# Shaping a nanobody against a HicA toxin

Target, a bacterial type II toxin-antitoxin system HicA family toxin: MSQIAKLLEKLKRKPTPSDIPFSDVDRLLRAYGFVQRQPAGGSSHFTYTHPELTDFILTIARHGGKVKKGYVRKTVEAIERVRELYGGDLE

Starting nanobody: EVQLVESGGGLVQTGDSLRLSCAASGSFGRIDAMAWFRQAPGKQRELVARVVGESEKLYADFAKVRFTISRDTAKQTVYLQMSSLRPEDTAVYYCAVYDDSWEYWGQGTQVTVSS

Backbone model:
Amino acid sequence: MSQIAKLLEKLKRKPTPSDIPFSDVDRLLRAYGFVQRQPAGGSSHFTYTHPELTDFILTIARHGGKVKKGYVRKTVEAIERVRELYGGDLE
Amino acid sequence: EVQLVESGGGLVQTGDSLRLSCAASGSFGRIDAMAWFRQAPGKQRELVARVVGESEKLYADFAKVRFTISRDTAKQTVYLQMSSLRPEDTAVYYCAVYDDSWEYWGQGTQVTVSS
């Protein structure tokens, strides 16, 4: 199992984990094609778009380099949407 | 530093098949995803297919039936098998590699499909 697959499985655990490193969330989102947009100056919130998802915006808050469980859940939901819409056969 | 070498492009006829290859070299033991994009003249670059991790495949709608992406992790190589090619598939095809820090792009390989 790849590091990305292990990371996604970690974030999908129940109960939803908290205090996940922001760098891990960013890495996972980038692997699935999300692009971080420049935050407004001084913001703790980071916005992600996806070229294949028209009008979709995901916002993730970073607190002390970590991401709280509400945003971990939003990250998983965004990735699962991409997987659902664009997933192909694994064969 | 990662370098990408694309190959397999060329001029073909409608209905033909082509296999594109992209070999990644350098220090890239933590590749998170590999992908193929294409750009036709006057159009925006668009995703064709992506492999997340070693085997999870994602496809654009136009590619789901006719194209197959695969990755050989031992060779750090990603392939795009294209079948039933059409003139609208004419484009420069780009390989992209994502590691834990950066995204890297190849120079592109031209695919031209004549009527």

The site spans the target's helical residues Gln3, Ile4, Arg27, Arg30, Ala31, Tyr32, Val82, Arg83, Leu85 and Tyr86, and its loop residues Ser2, Gly33, Glu52, Gly87 and Gly88. Numbering runs sequentially along each chain, without an antibody scheme.

Every structure and binding outcome here is computed, with nothing measured experimentally. Each variant mutates the baseline, the best binder so far, and is compared with it.

## The CDR loops around target Ala31 and Tyr32

What does V52I + D100N do?

Prediction: Binding is essentially unchanged, and the baseline stays. In CDR2, binder Ile52 keeps valine's packing against target Ala31 and Tyr32 and also reaches Ile4. In CDR3, binder Asn100 only grazes target Arg27 and lacks the aspartate's backbone hydrogen bond to target Arg30. Gain and loss may cancel.

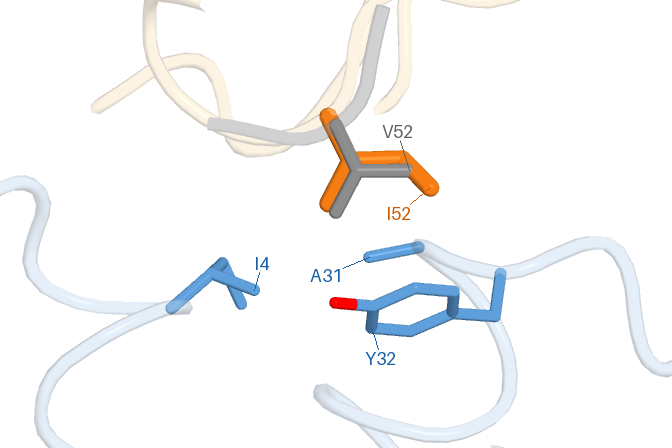
V52I beside target Ile4, Ala31 and Tyr32, with the old side chain gray, the new one orange and target residues blue. The close-ups each come from a single predicted structure, whose polar contacts are dashed; only those that persist from model to model count as bonds in the text.

How does G53T + Y59F fare?

Prediction: The modelled interaction gets far weaker, with no reliable pose. Binder Gly53 lies close to target Ser2, where threonine could crowd the loop. Binder Tyr59 packs against target Gly88 and forms a backbone hydrogen bond with Tyr86, both of which phenylalanine could in principle retain.

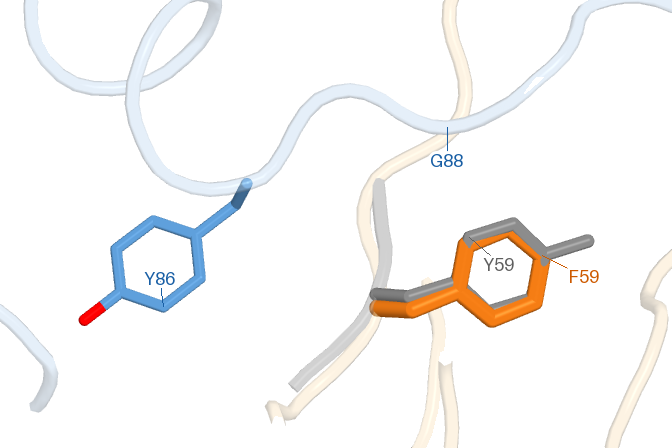
Y59F, overlaid on the baseline pose, near target Tyr86 and Gly88.

What follows from D32E + Y59L?

Prediction: The pair is predicted to be very damaging, leaving no dependable pose. In CDR1, binder Asp32 packs against target Ile4 and forms a salt bridge with Arg27. Glutamate keeps the charge but may overreach, while leucine removes the binder ring beside target Gly88.

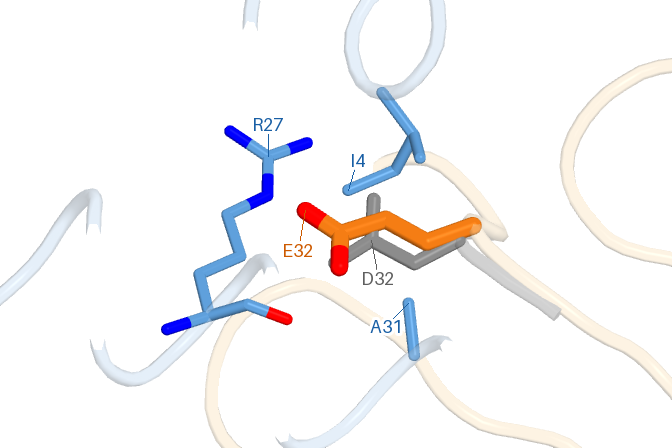
D32E, overlaid on the baseline pose, near target Ile4, Arg27 and Ala31.

What happens with D32F + R50M?

Prediction: Binding is sharply reduced, and placement becomes uncertain. Binder Phe32 cannot form a salt bridge with target Arg27. Methionine also strips the charged, flat tip from binder Arg50, which packs against target Tyr32. Either change could be responsible.

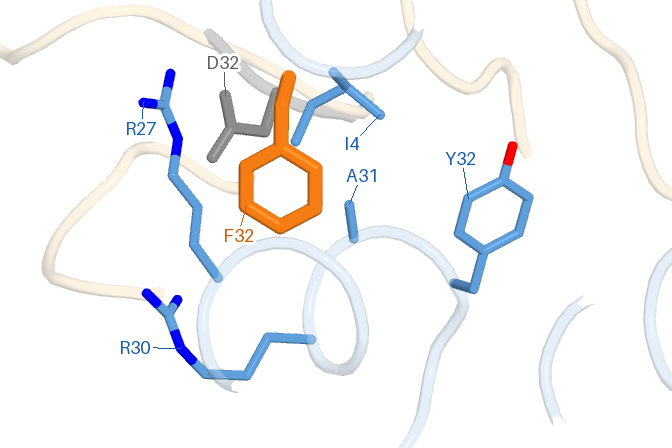
D32F, overlaid on the baseline pose, near target Ile4, Arg27, Ala31 and Tyr32.

## CDR2 and the target's tyrosines

How does V52G + G53L compare?

Prediction: It underperforms badly in silico, without a trustworthy pose. Glycine removes the binder's hydrophobic contact with target Ala31 and Tyr32, while leucine adds bulk near target Ser2 and may restrict the loop's shape.

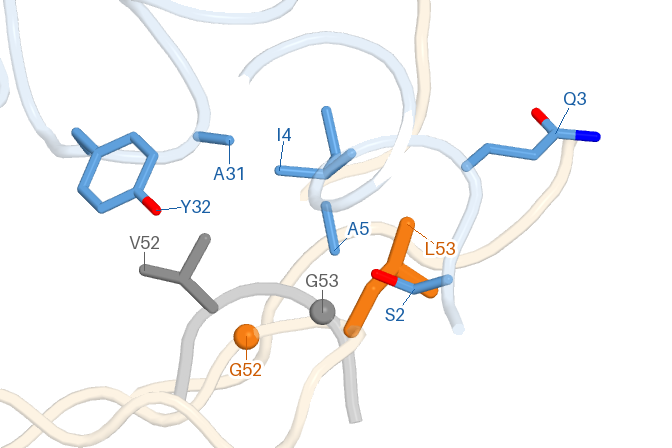
V52G + G53L, overlaid on the baseline pose, near target Ser2, Ile4, Ala31 and Tyr32.

What is the effect of V52A + L58F?

Prediction: The pair is predicted to diminish binding greatly, and no clear pose emerges. Alanine offers target Ala31 and Tyr32 less surface than valine. Binder Leu58 packs against target Tyr32 and Tyr86, where a rigid ring may fit less easily.

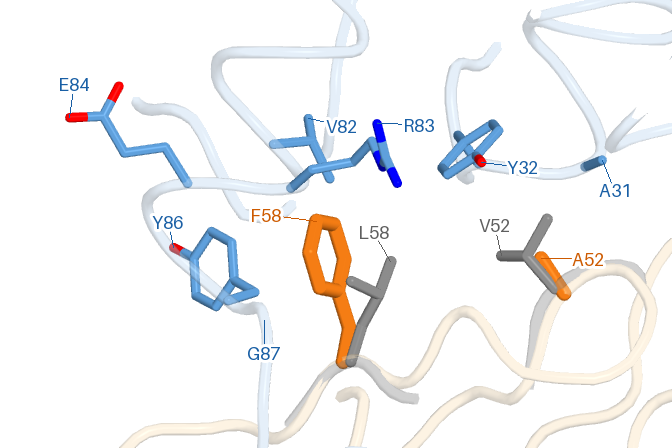
V52A + L58F, overlaid on the baseline pose, near target Ala31, Tyr32 and Tyr86.

What about R50Y + K57L?

Prediction: Binding falls steeply, with no settled pose. Tyrosine replaces the flexible binder arginine against target Tyr32. Binder Lys57 hydrogen-bonds to target Gly88 through its backbone, which leucine shares, so position 50 is the likelier cause.

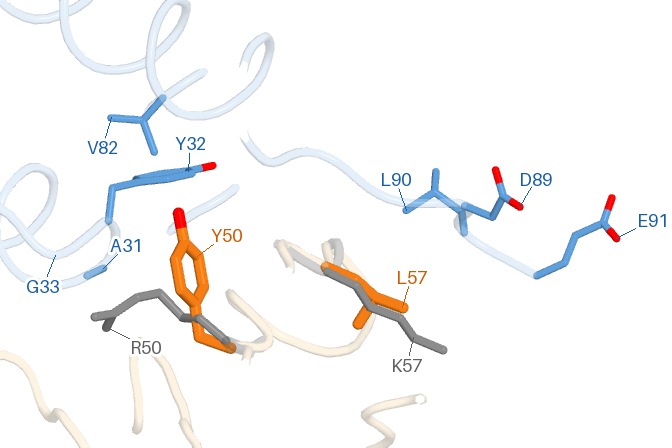
R50Y + K57L, overlaid on the baseline pose, near target Tyr32 and Asp89 to Glu91.

How does R30G + L58F perform?

Prediction: The modelled interaction gets weaker. Binder position 30 loses its faint contact with target Gln3 and Arg27. Binder Phe58 keeps target Tyr32 and Tyr86 and adds Val82 and Arg83, and binder Ser101 gains a hydrogen bond to target Asp26.

However, binder Lys57 and Tyr59 lose their backbone bonds to target Gly88 and Tyr86, and binder Leu47 leaves target Glu52. The larger ring may push this edge apart.

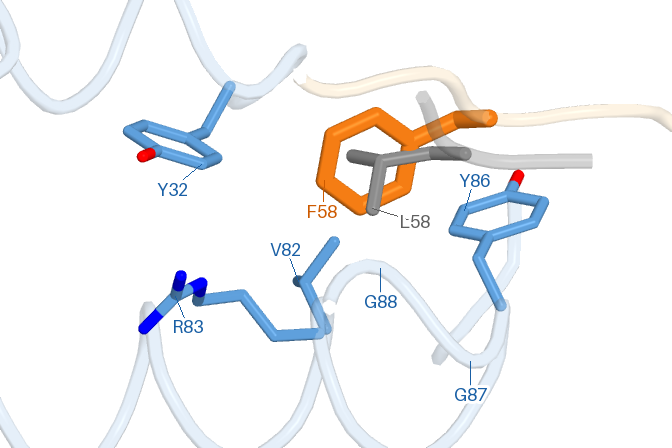
L58F beside target Tyr32, Val82, Arg83 and Tyr86.

## Across the target's Arg27 to Tyr32 helix

What does V52L + S101V do?

Prediction: Binding is heavily reduced, and the pose is unreliable. Leucine branches farther from the backbone than valine or isoleucine, so it may sit poorly against target Ala31 and Tyr32. Binder Ser101, which brushes target Arg30, also loses its hydroxyl.

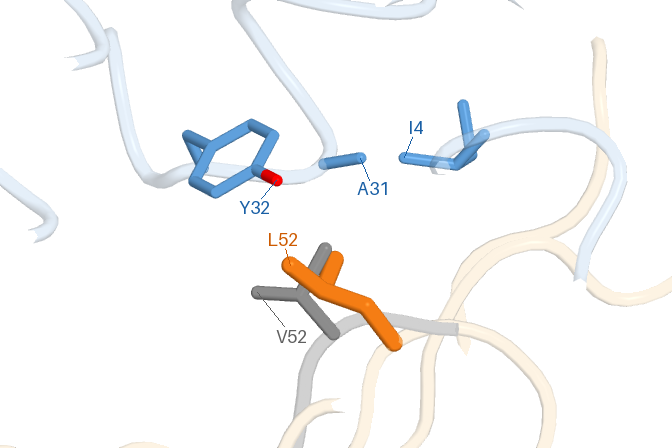
V52L beside target Ile4, Ala31 and Tyr32.

How does R50Y + S101D fare?

Prediction: It underperforms by a wide margin in silico, lacking a credible pose. Binder Asp101 might be expected to complement nearby target Arg30, but any benefit is hidden. A second steep decline with binder Tyr50 suggests that target Tyr32 is better served by arginine.

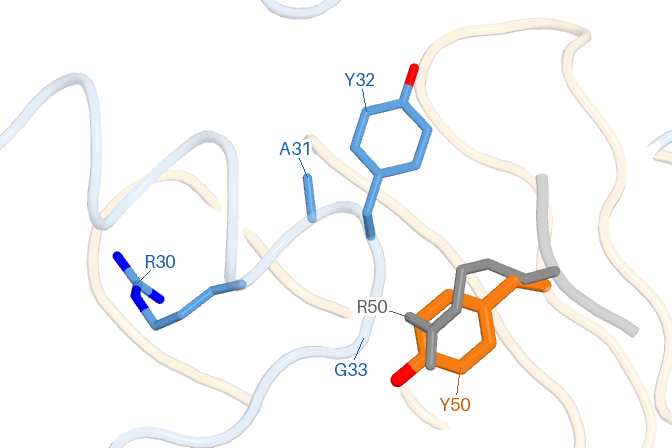
R50Y beside target Arg30, Ala31, Tyr32 and Gly33.

What follows from A33V + R50S?

Prediction: The pair is predicted to be highly damaging, with no firm placement. Binder Ala33 packs against target Ala31, a small-on-small contact that valine could crowd. Binder Ser50 is probably too short to reach target Tyr32.

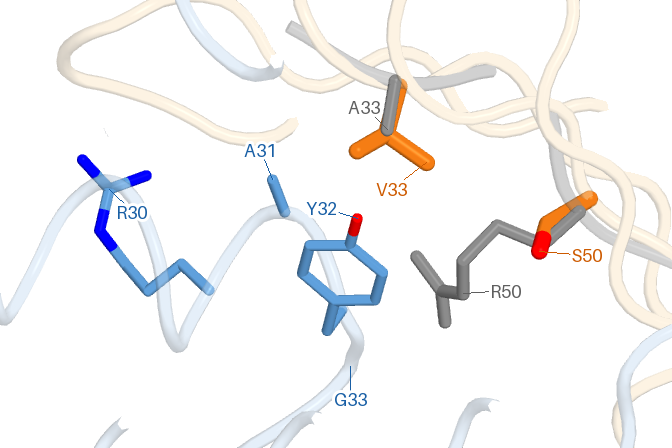
A33V + R50S, overlaid on the baseline pose, near target Arg30, Ala31 and Tyr32.

What happens with D32K + S55K?

Prediction: The modelled interaction gets much weaker, and no convincing pose remains. Binder Lys32 puts a positive charge where aspartate paired with target Arg27, making repulsion plausible. Binder Ser55 has no stable target contact to lose.

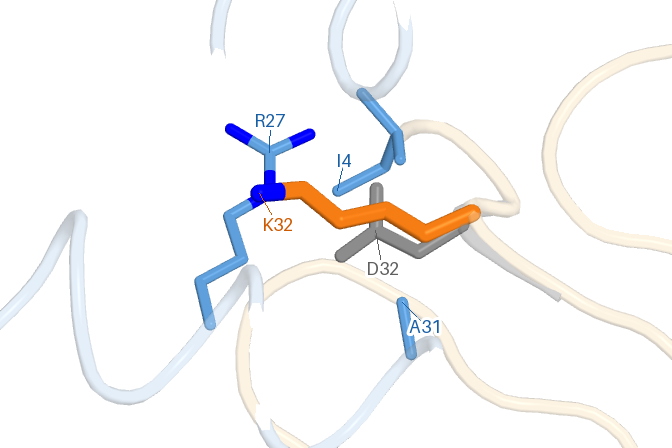
D32K, overlaid on the baseline pose, near target Ile4, Arg27 and Ala31.

## The flanks of CDR2 and CDR3

What is the effect of G53V + D99V?

Prediction: Binding drops sharply, leaving the pose unresolved. Binder Gly53 and Asp99 only skim target Ser2 and Arg30, respectively, so lost contacts explain little. Every replacement of Gly53 accompanies a large decline, suggesting that CDR2 needs glycine's small size or backbone freedom.

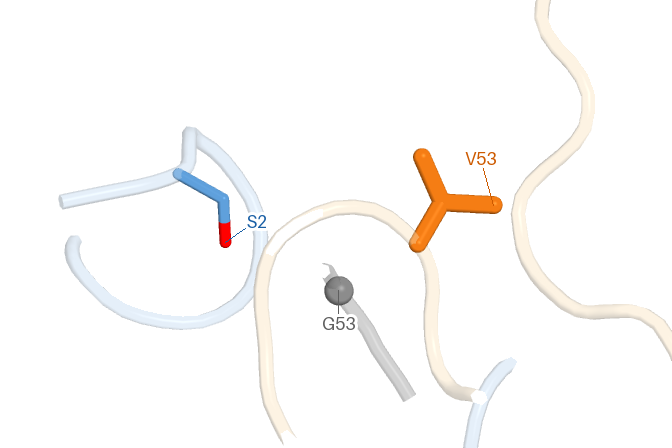
G53V beside target Ser2.

How does L58E + S101Q compare?

Prediction: Binding is reduced, and the binder adopts a different pose. Binder Glu58 leaves target Tyr32 and Tyr86 to pack against Pro39 and hydrogen-bond to Ser43. Binder Gln101 packs against target Lys68, hydrogen-bonds to the Gly70 backbone and pairs backbones with Tyr71. A carboxylate probably suits the original aromatic patch poorly.

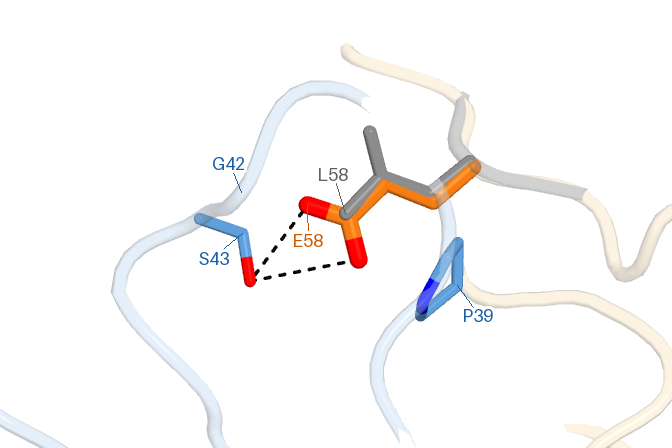
L58E near target Pro39, Gly42 and Ser43, with the old binder overlaid on the new pose.

## The rim of the interface

What does G29S + R30I do?

Prediction: The pair is predicted to boost binding and becomes the baseline. Binder Ile30 packs against target Gln3, whereas arginine only grazed Gln3 and Arg27. Removing positive charge near target Arg27 may also help. Binder position 29 makes no lasting contact before or after, though serine could steady CDR1.

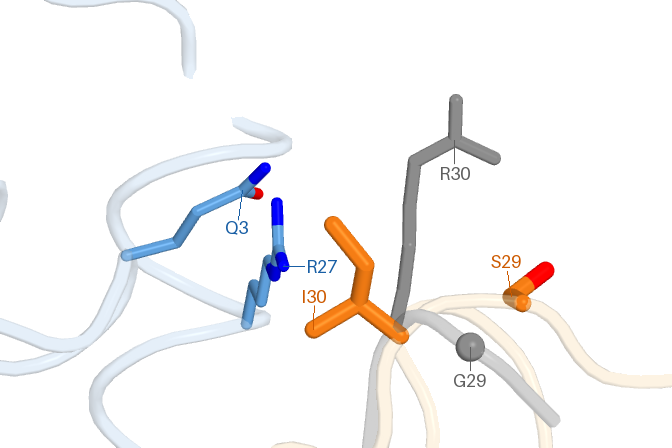
G29S + R30I near target Gln3 and Arg27.

How does E54D + K57R perform?

Prediction: The pair is predicted to be tolerated, without a clear gain, so neither mutation is kept. Both preserve charge. Binder Asp54 still brushes target Ser2, and binder Arg57 retains the backbone bond with target Gly88. Elsewhere, binder Asp100 loses its backbone bond to target Arg30.

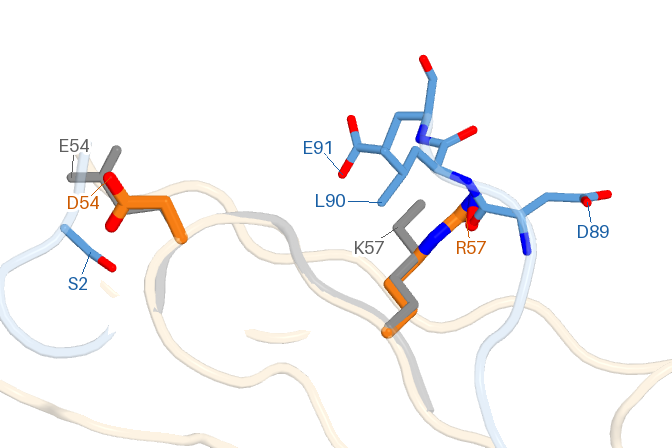
E54D + K57R near target Ser2, Asp89, Leu90 and Glu91.

What about R50G + Y59R?

Prediction: Binding is greatly reduced, with no reliable pose. Glycine removes the binder side chain lying against target Tyr32, and arginine replaces the ring beside target Gly88. Both positions fare poorly in every pairing tried, although neither is tested alone.

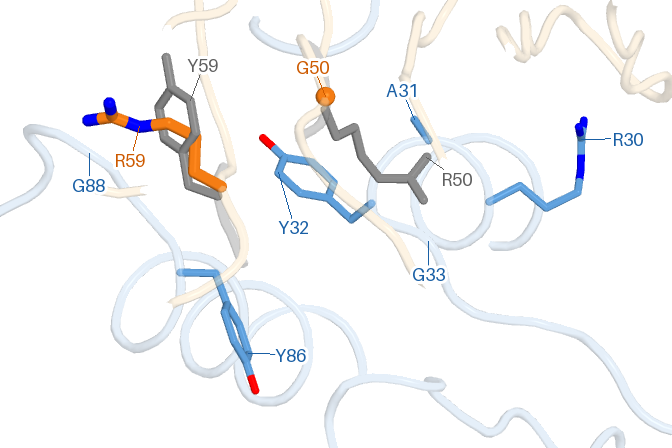
R50G + Y59R, overlaid on the baseline pose, near target Tyr32, Tyr86 and Gly88.

What follows from K57R + D99A?

Prediction: The variant outperforms the baseline in silico and replaces it. The contacts do not explain why. Binder Arg57 now only skims target Tyr86, Gly87 and Gly88, binder Ala99 lacks aspartate's faint contact with target Arg30, and binder Asp100 loses its contacts with target Arg27 and Arg30. Since K57R brings no gain alongside E54D, D99A may matter more, but it is not isolated.

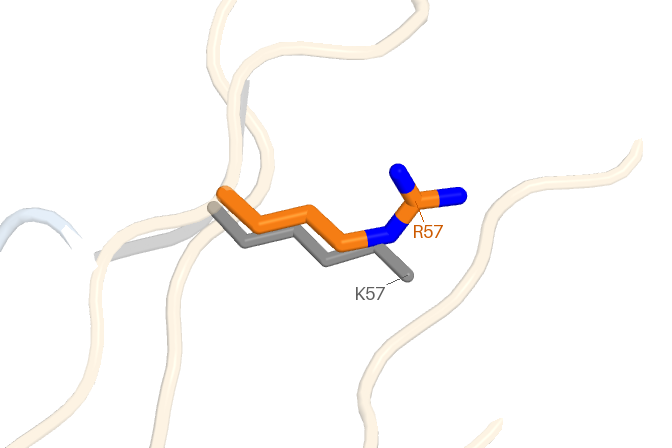
K57R, with no target residue close enough to be drawn.

What happens with Y98L + W102R?

Prediction: The pair is predicted to be advantageous and is carried forward. Binder Leu98 packs against target Arg30 and Ala31, whereas tyrosine only brushed Arg30. Leucine may nestle better against Ala31 and the arginine's hydrocarbon stem. Binder position 102 has no persistent contact with either side chain, so its contribution is unclear.

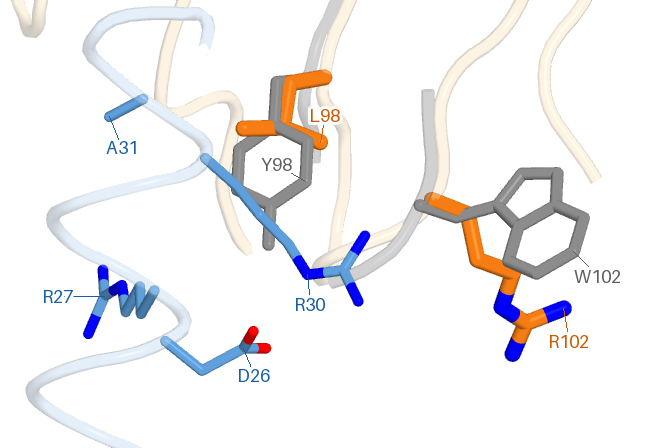
Y98L + W102R near target Asp26, Arg27, Arg30 and Ala31.

## The assembled interface

The best design overall: EVQLVESGGGLVQTGDSLRLSCAASGSFSIIDAMAWFRQAPGKQRELVARVVGESERLYADFAKVRFTISRDTAKQTVYLQMSSLRPEDTAVYYCAVLADSREYWGQGTQVTVSS

It carries G29S + R30I + K57R + Y98L + D99A + W102R, and its predicted binding is far better than the starting nanobody's. The interface is modelled confidently and again includes the backbone bond between binder Arg57 and target Gly88.

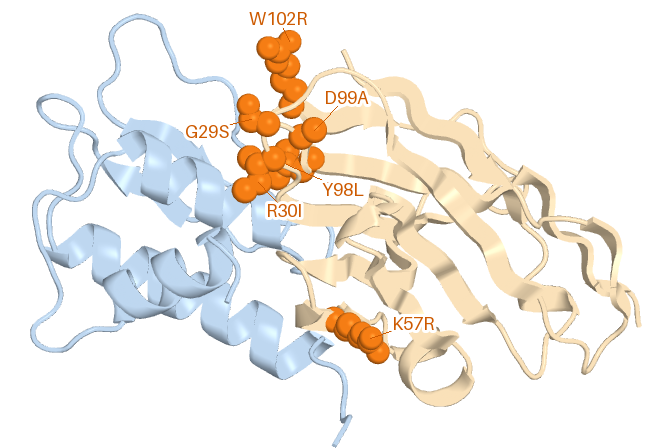
The final complex, with the target pale blue, the binder pale orange and side chains that differ from the start as orange spheres.

## What this target asks of a binder

The predictions favor a preserved core around target Ala31, Tyr32 and Tyr86: small Ala33, long Arg50, beta-branched valine or isoleucine at 52 and aliphatic Leu58 on the binder, with glycine at 53. Binder Asp32 supplies a short acid for target Arg27. Binder Glu56, never varied, hydrogen-bonds to target Tyr32 and forms a salt bridge with Arg83.

Along one edge, binder Arg57 and Tyr59 pair backbones with target Gly88 and Tyr86, supported by framework Lys64 at target Leu85 and Tyr86. At the rim, the predictions favor medium-sized hydrophobic side chains: binder Ile30 against target Gln3, and binder Leu98 against target Arg30 and Ala31.

They disfavor replacing binder Asp32, Arg50, Gly53 or Tyr59, shrinking position 52 or giving it leucine, and placing a ring or an acid at 58. Because the mutations come in pairs, these preferences for individual positions remain inferences.